Q: What surface does this nanobody cover on its target, a bacterial YlxR domain-containing protein?
Target sequence: MAQKLHQPIRMCVVCRERFAQVGLLRLQCRNGKLEPYGKEGRSFYMCRSCIEHKKTPGQLSRQCKSGATVELMNRLKEIIVNDG
Starting nanobody: QVQLQESGGGLVQPGGSLRLSCAASGFPISSGTMGWFRQAPGKEREFVAASIERLDITNYADSVKGRFTISTDNAKNTVYLQMNSLNSGDTAVYYCAAVDYIAFGARSAKNYNYWGQGTQVTVSS

A: Its CDR2 and CDR3 loops cover a mostly helical patch: target Leu24 and Leu25, Arg48, Ile51 and Glu52, and the tail from Lys77 to Gly84. Numbering is sequential along each chain, without an antibody scheme. All structures, gains, losses and neutral effects here are computed rather than measured. Each round changes the binder and is compared with the parent sequence, the best design so far.

Q: Should Leu55Asp/Phe104Tyr be considered a gain-of-binding variant?

A: No, a large loss is predicted, with no reliable pose. In the parent, CDR2's Leu55 rests on target Ile51 and Glu52, and CDR3's Phe104 on target Leu24, Leu25, Arg48, Ile51 and Ile80. Both changes bring polarity to largely oily surroundings; either could be responsible.

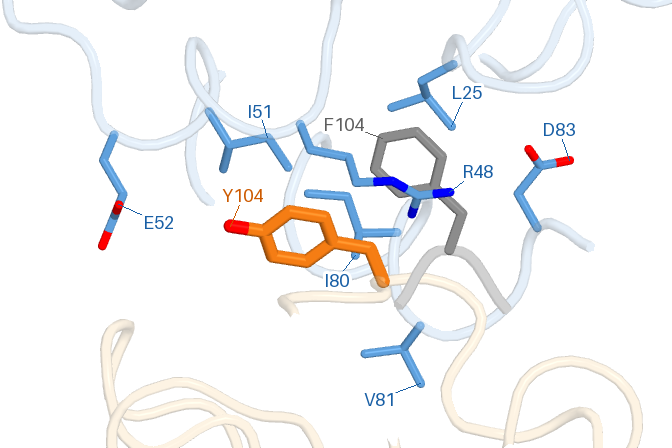
Phe104Tyr overlaid on the parent pose, with the old side chain gray, the new orange, and target residues including Leu25, Arg48 and Ile51 blue. Dashes in these pictures mark polar contacts in a single prediction; only those that persist from model to model count as bonds in the text.

Q: How does Phe104Glu/Lys110Leu compare with the parent sequence in affinity?

A: It is predicted to fall far short, and its placement is uncertain. Glutamate puts a charge where the ring lay, while leucine cannot make CDR3 Lys110's hydrogen bond to the backbone of target Gly84.

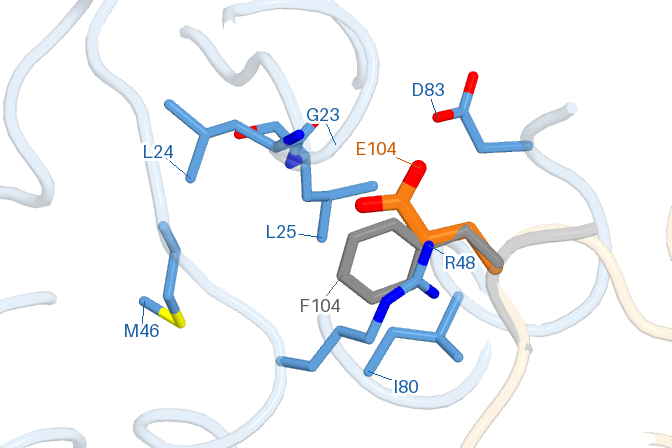
Phe104Glu overlaid on the parent pose, near target Leu24, Leu25 and Arg48.

Q: Does Ile102Leu/Phe104Asp damage binding?

A: Predicted binding suffers severely, and no clear complex emerges. CDR3's Ile102 bonds to target Arg48 through its backbone, which leucine could also do. That makes the short, charged aspartate the likelier cause, though it is not isolated.

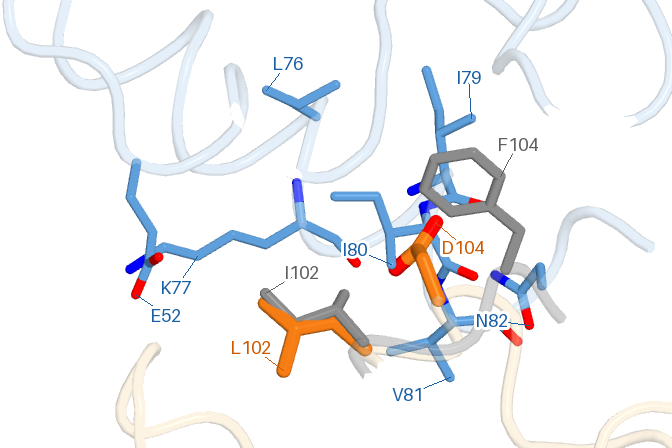
Ile102Leu/Phe104Asp overlaid on the parent pose, with target Glu52, Lys77 and Ile80.

Q: Is the interaction likely to be reinforced by Gly105Asp/Arg107Tyr?

A: No, it is expected to be badly undermined, with no settled pose. In the parent's CDR3, Gly105 makes backbone hydrogen bonds with target Ile80 and Asp83; Arg107 does so with target Val81 and also touches target Asn82. Either replacement could disturb this close approach.

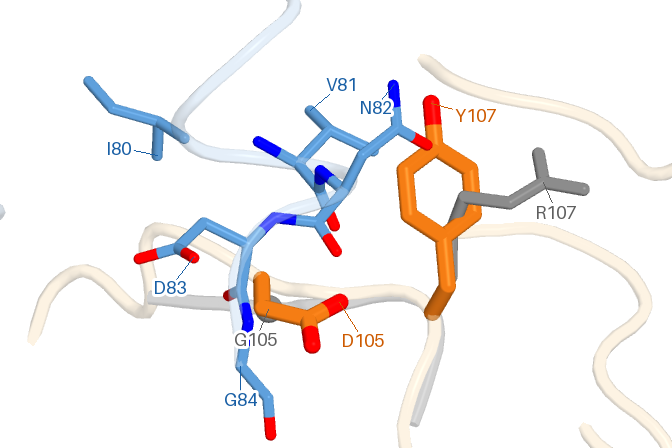
Gly105Asp/Arg107Tyr overlaid on the parent pose, beside target Ile80 through Gly84.

Q: Does Phe104Tyr alone count as a gain of binding?

A: No, predicted binding drops sharply, and the pose is unreliable. Just adding a hydroxyl is enough, suggesting that the site by target Leu25 and Ile51 has little room or no polar partner for it.

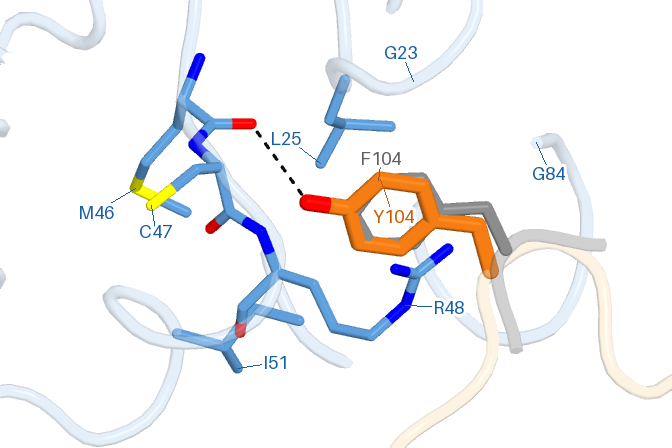
Phe104Tyr among target Leu25, Met46, Arg48 and Ile51.

Q: Where does Leu55Thr stand against the parent sequence?

A: Far below it in predicted affinity, without a dependable pose. Threonine is shorter and more polar, and probably cannot cover target Ile51 and Glu52 as leucine does.

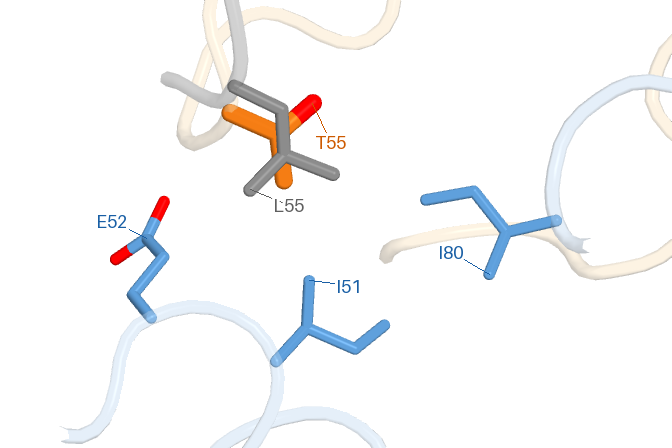
Leu55Thr near target Ile51, Glu52 and Ile80.

Q: Does Lys110Arg harm binding?

A: It doesn't; predicted binding is about the same, and the parent stays. The hydrogen bond to target Gly84 disappears, and arginine finds no lasting contact, so that bond seems to contribute little.

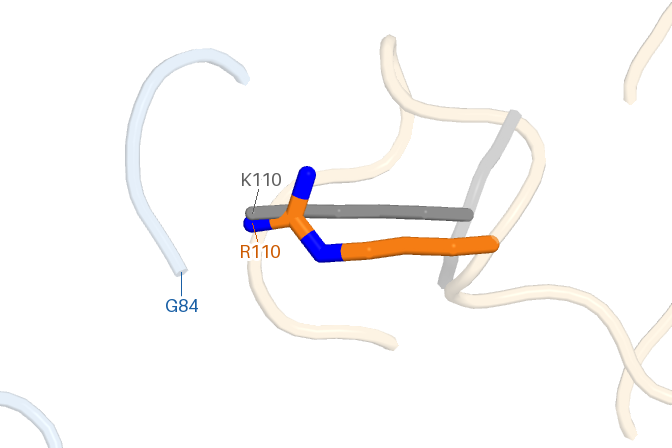
Lys110Arg with target Gly84.

Q: Is Phe104Met likely to strengthen the interaction?

A: No, a large weakening is predicted. Methionine still touches target Leu25 and Arg48 but loses Leu24, Ile51 and Ile80, and binder Ile102 loses its bond to target Arg48. Being hydrophobic is apparently insufficient without the broad, flat ring.

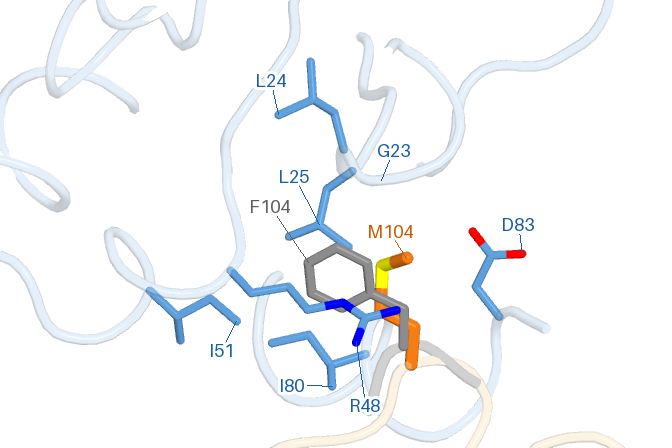
Phe104Met among target Leu24, Leu25, Arg48, Ile51 and Ile80.

Q: Is Arg54Tyr/Ile57Asp a gain-of-binding variant?

A: No, the predicted loss is large, and the docking is uncertain. In CDR2, tyrosine cannot form Arg54's salt bridge with target Glu52, and aspartate replaces Ile57's nonpolar contact with target Lys77 and Val81. Their effects cannot be separated.

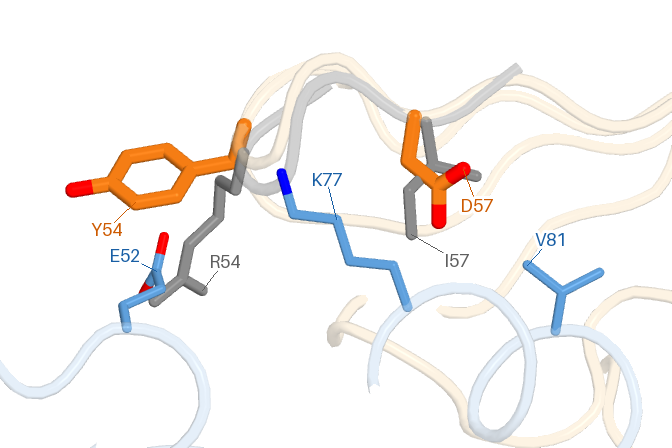
Arg54Tyr/Ile57Asp overlaid on the parent pose, with target Glu52, Lys77 and Val81.

Q: How does Leu55Met compare with the parent?

A: It falls short in predicted affinity. Methionine keeps the contacts with target Ile51 and Glu52 and the backbone bond to target Lys77, and now also leans on that lysine. These contacts don't explain the loss; leucine's branched shape may simply fit better.

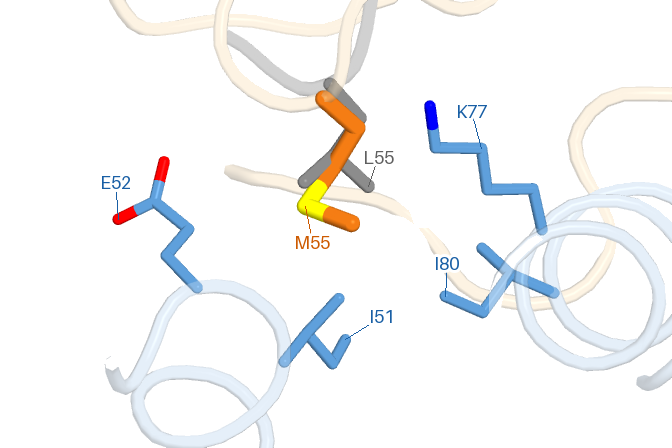
Leu55Met near target Ile51, Glu52, Lys77 and Ile80.

Q: Is Asn59Phe/Phe104Ala damaging?

A: Yes, predicted binding suffers greatly, and no trustworthy pose remains. A bulky ring replaces CDR2's Asn59 against target Val81, while alanine strips away the ring at binder position 104. The latter fits earlier losses, but both may contribute.

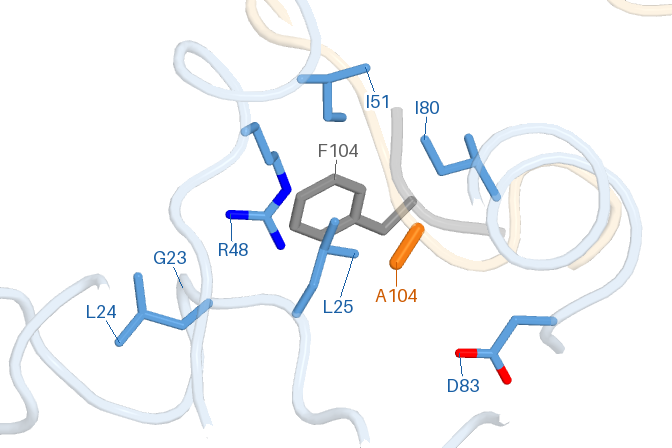
Phe104Ala with target Leu24, Leu25, Arg48, Ile51 and Ile80.

Q: Would Leu55Arg reinforce the interaction?

A: No, it is predicted to undermine it heavily, leaving the placement unresolved. Although target Glu52 offers an opposite charge, a long, charged side chain probably suits neighbouring Ile51 poorly.

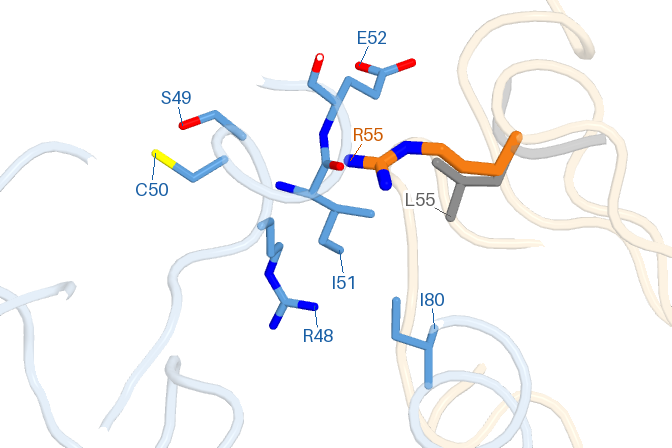
Leu55Arg overlaid on the parent pose, near target Arg48, Ile51 and Glu52.

Q: Does Tyr101Arg/Gly105Arg gain binding?

A: No, it loses predicted binding. CDR3's Tyr101 lies against target Arg48, so arginine there brings like charges together. Binder Arg105 keeps the backbone bond with target Ile80 and touches Asp83 and Gly84, but loses the bond with Asp83. Either effect could be costly.

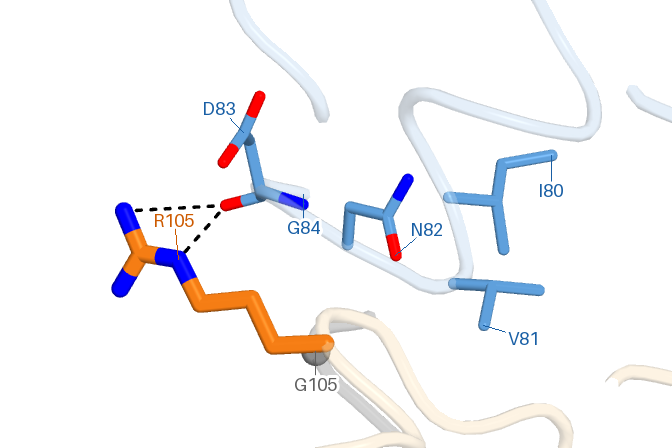
Gly105Arg beside target Ile80, Asp83 and Gly84.

Q: How does Gly105Ser measure up to the parent sequence?

A: Its predicted affinity is lower. Serine keeps the backbone bond with target Ile80, but trades the backbone pairing with Asp83 for side-chain bonds to the backbone of target Asp83 and Gly84. The loop may need glycine's compactness or flexibility more than those bonds.

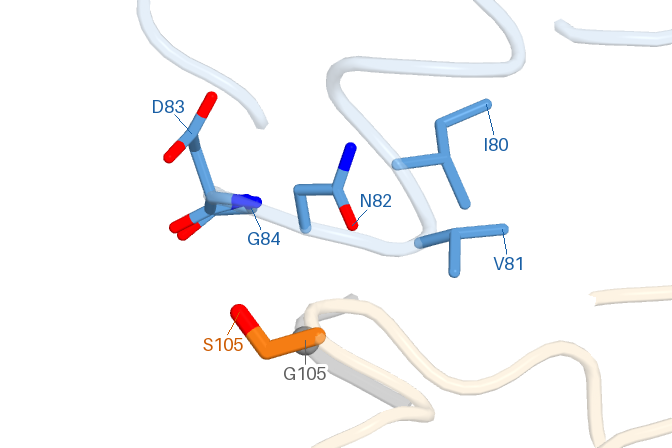
Gly105Ser beside target Ile80, Asp83 and Gly84.

Q: Does Ile57Val/Arg107Thr damage binding?

A: It doesn't; predicted binding improves, and this becomes the parent sequence. Valine keeps the contacts with target Lys77 and Val81. Threonine gives up arginine's contacts with target Val81, stays against Asn82 and hydrogen-bonds to its backbone. Nearby, binder Ile52 reaches target Val81, binder Asn59 bonds to target Asn82, and binder Leu55 now rests on target Lys77. The backbone bonds from Leu55 to Lys77 and from binder Ala106 to Val81 are lost. Smaller side chains may let the loops reseat, but neither change can be credited alone.

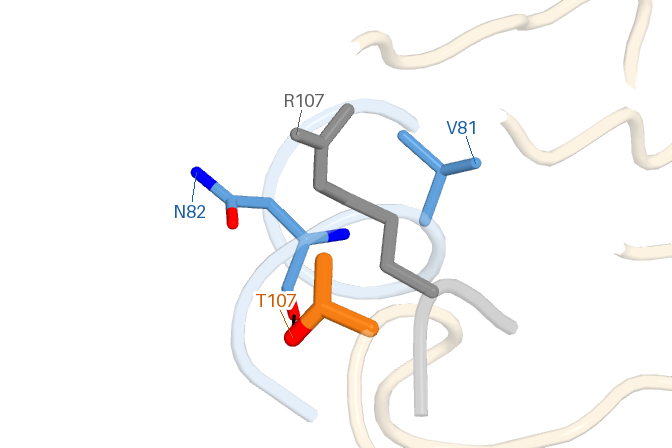
Arg107Thr beside target Val81 and Asn82.

Q: Is Phe104Tyr/Gly105His likely to reinforce the new parent's interaction?

A: No, a steep decline is predicted, with no credible pose. Here Phe104 also touches target Gly84, and Gly105 still bonds with target Ile80. The tyrosine was already costly alone, and histidine may add crowding.

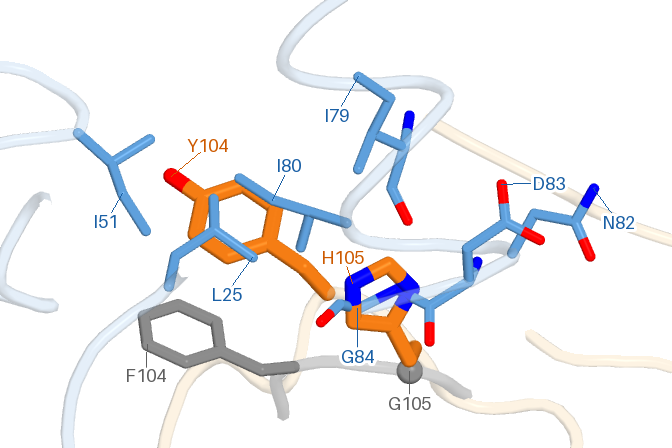
Phe104Tyr/Gly105His overlaid on the parent pose, with target Leu25, Ile51, Ile80 and Gly84.

Q: Should Leu55Trp be classed as a gain of binding?

A: No, it is a large predicted loss. Tryptophan keeps leucine's contacts with target Ile51, Glu52, Lys77 and Ile80 and adds a hydrogen bond to Glu52. However, binder Arg54 stops resting on target Glu52, binder Val57 leaves target Lys77, and binder Phe104 exchanges target Gly84 for Cys47. The bulky ring seems to displace its neighbours.

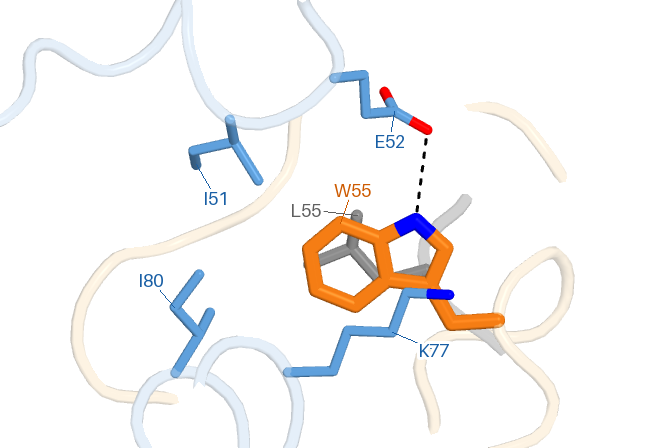
Leu55Trp among target Ile51, Glu52, Lys77 and Ile80.

Q: How does Asn59Ser compare with the parent sequence?

A: It outperforms it in predicted affinity and is carried forward. Like asparagine, serine touches target Val81 and hydrogen-bonds to Asn82. Binder Ala106 regains its backbone bond with target Val81, while binder Phe104 loses contact with target Ile80. The shorter side chain may let the target's tail settle closer.

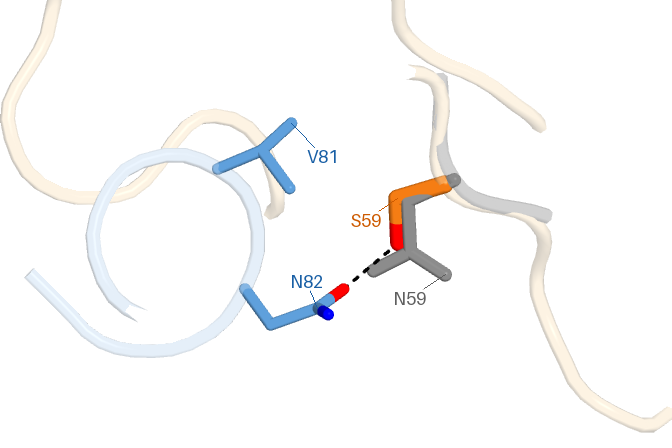
Asn59Ser beside target Val81 and Asn82.

Q: Does Val57Trp impair binding?

A: Yes, predicted binding falls steeply, and the pose becomes doubtful. The space against target Lys77 and Val81, which accepts valine or isoleucine, is probably too tight for tryptophan.

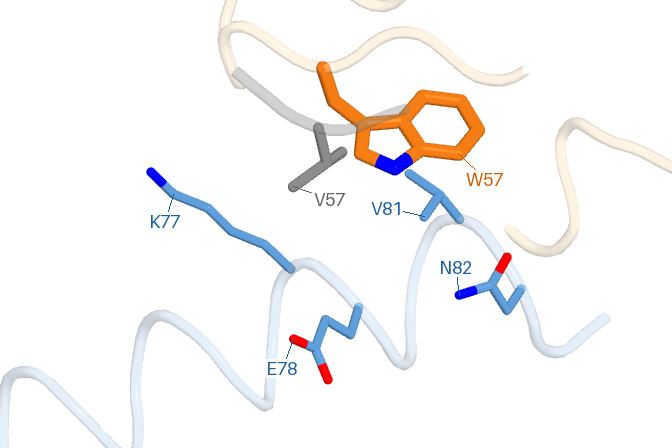
Val57Trp near target Lys77, Glu78, Val81 and Asn82.

Q: Which design is best overall?

A: Ile57Val/Asn59Ser/Arg107Thr, which is predicted to bind far better than the starting nanobody and has a confidently modelled interface.
Final sequence: QVQLQESGGGLVQPGGSLRLSCAASGFPISSGTMGWFRQAPGKEREFVAASIERLDVTSYADSVKGRFTISTDNAKNTVYLQMNSLNSGDTAVYYCAAVDYIAFGATSAKNYNYWGQGTQVTVSS

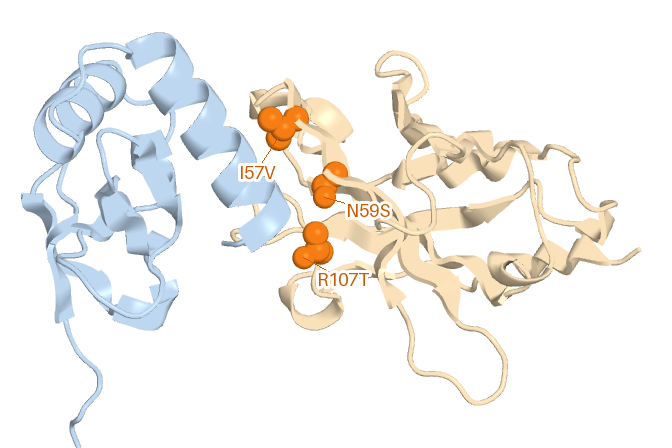
The final complex, with the target pale blue, the binder pale orange, and the side chains changed by Ile57Val/Asn59Ser/Arg107Thr as orange spheres.

Q: What does this target want from a binder?

A: The predictions favor two closely fitted hydrophobic anchors: Phe104 against target Leu24, Leu25, Arg48 and Ile51, and Leu55 against target Ile51, Lys77 and Ile80. Every replacement tried alone at either position fares worse, even another hydrophobic one.

Along the target's tail, they favor small side chains. Binder Gly105 and Ala106 pair with the backbone of target Ile80 and Val81, binder Val57 and Ile52 cover target Val81, and the hydroxyl-bearing Ser59 and Thr107 bond with target Asn82. The best design also keeps Arg54's salt bridge to target Glu52, and Tyr101 and Ile102 against target Arg48, though none of these is tested alone. Binder position 110 accepts lysine or arginine.

The predictions argue against polarity or a different shape at the anchors, bulk at binder position 57, any side chain at 105 and, more tentatively, positive charge facing target Arg48. Here a close fit appears to count for more than an extra hydrogen bond.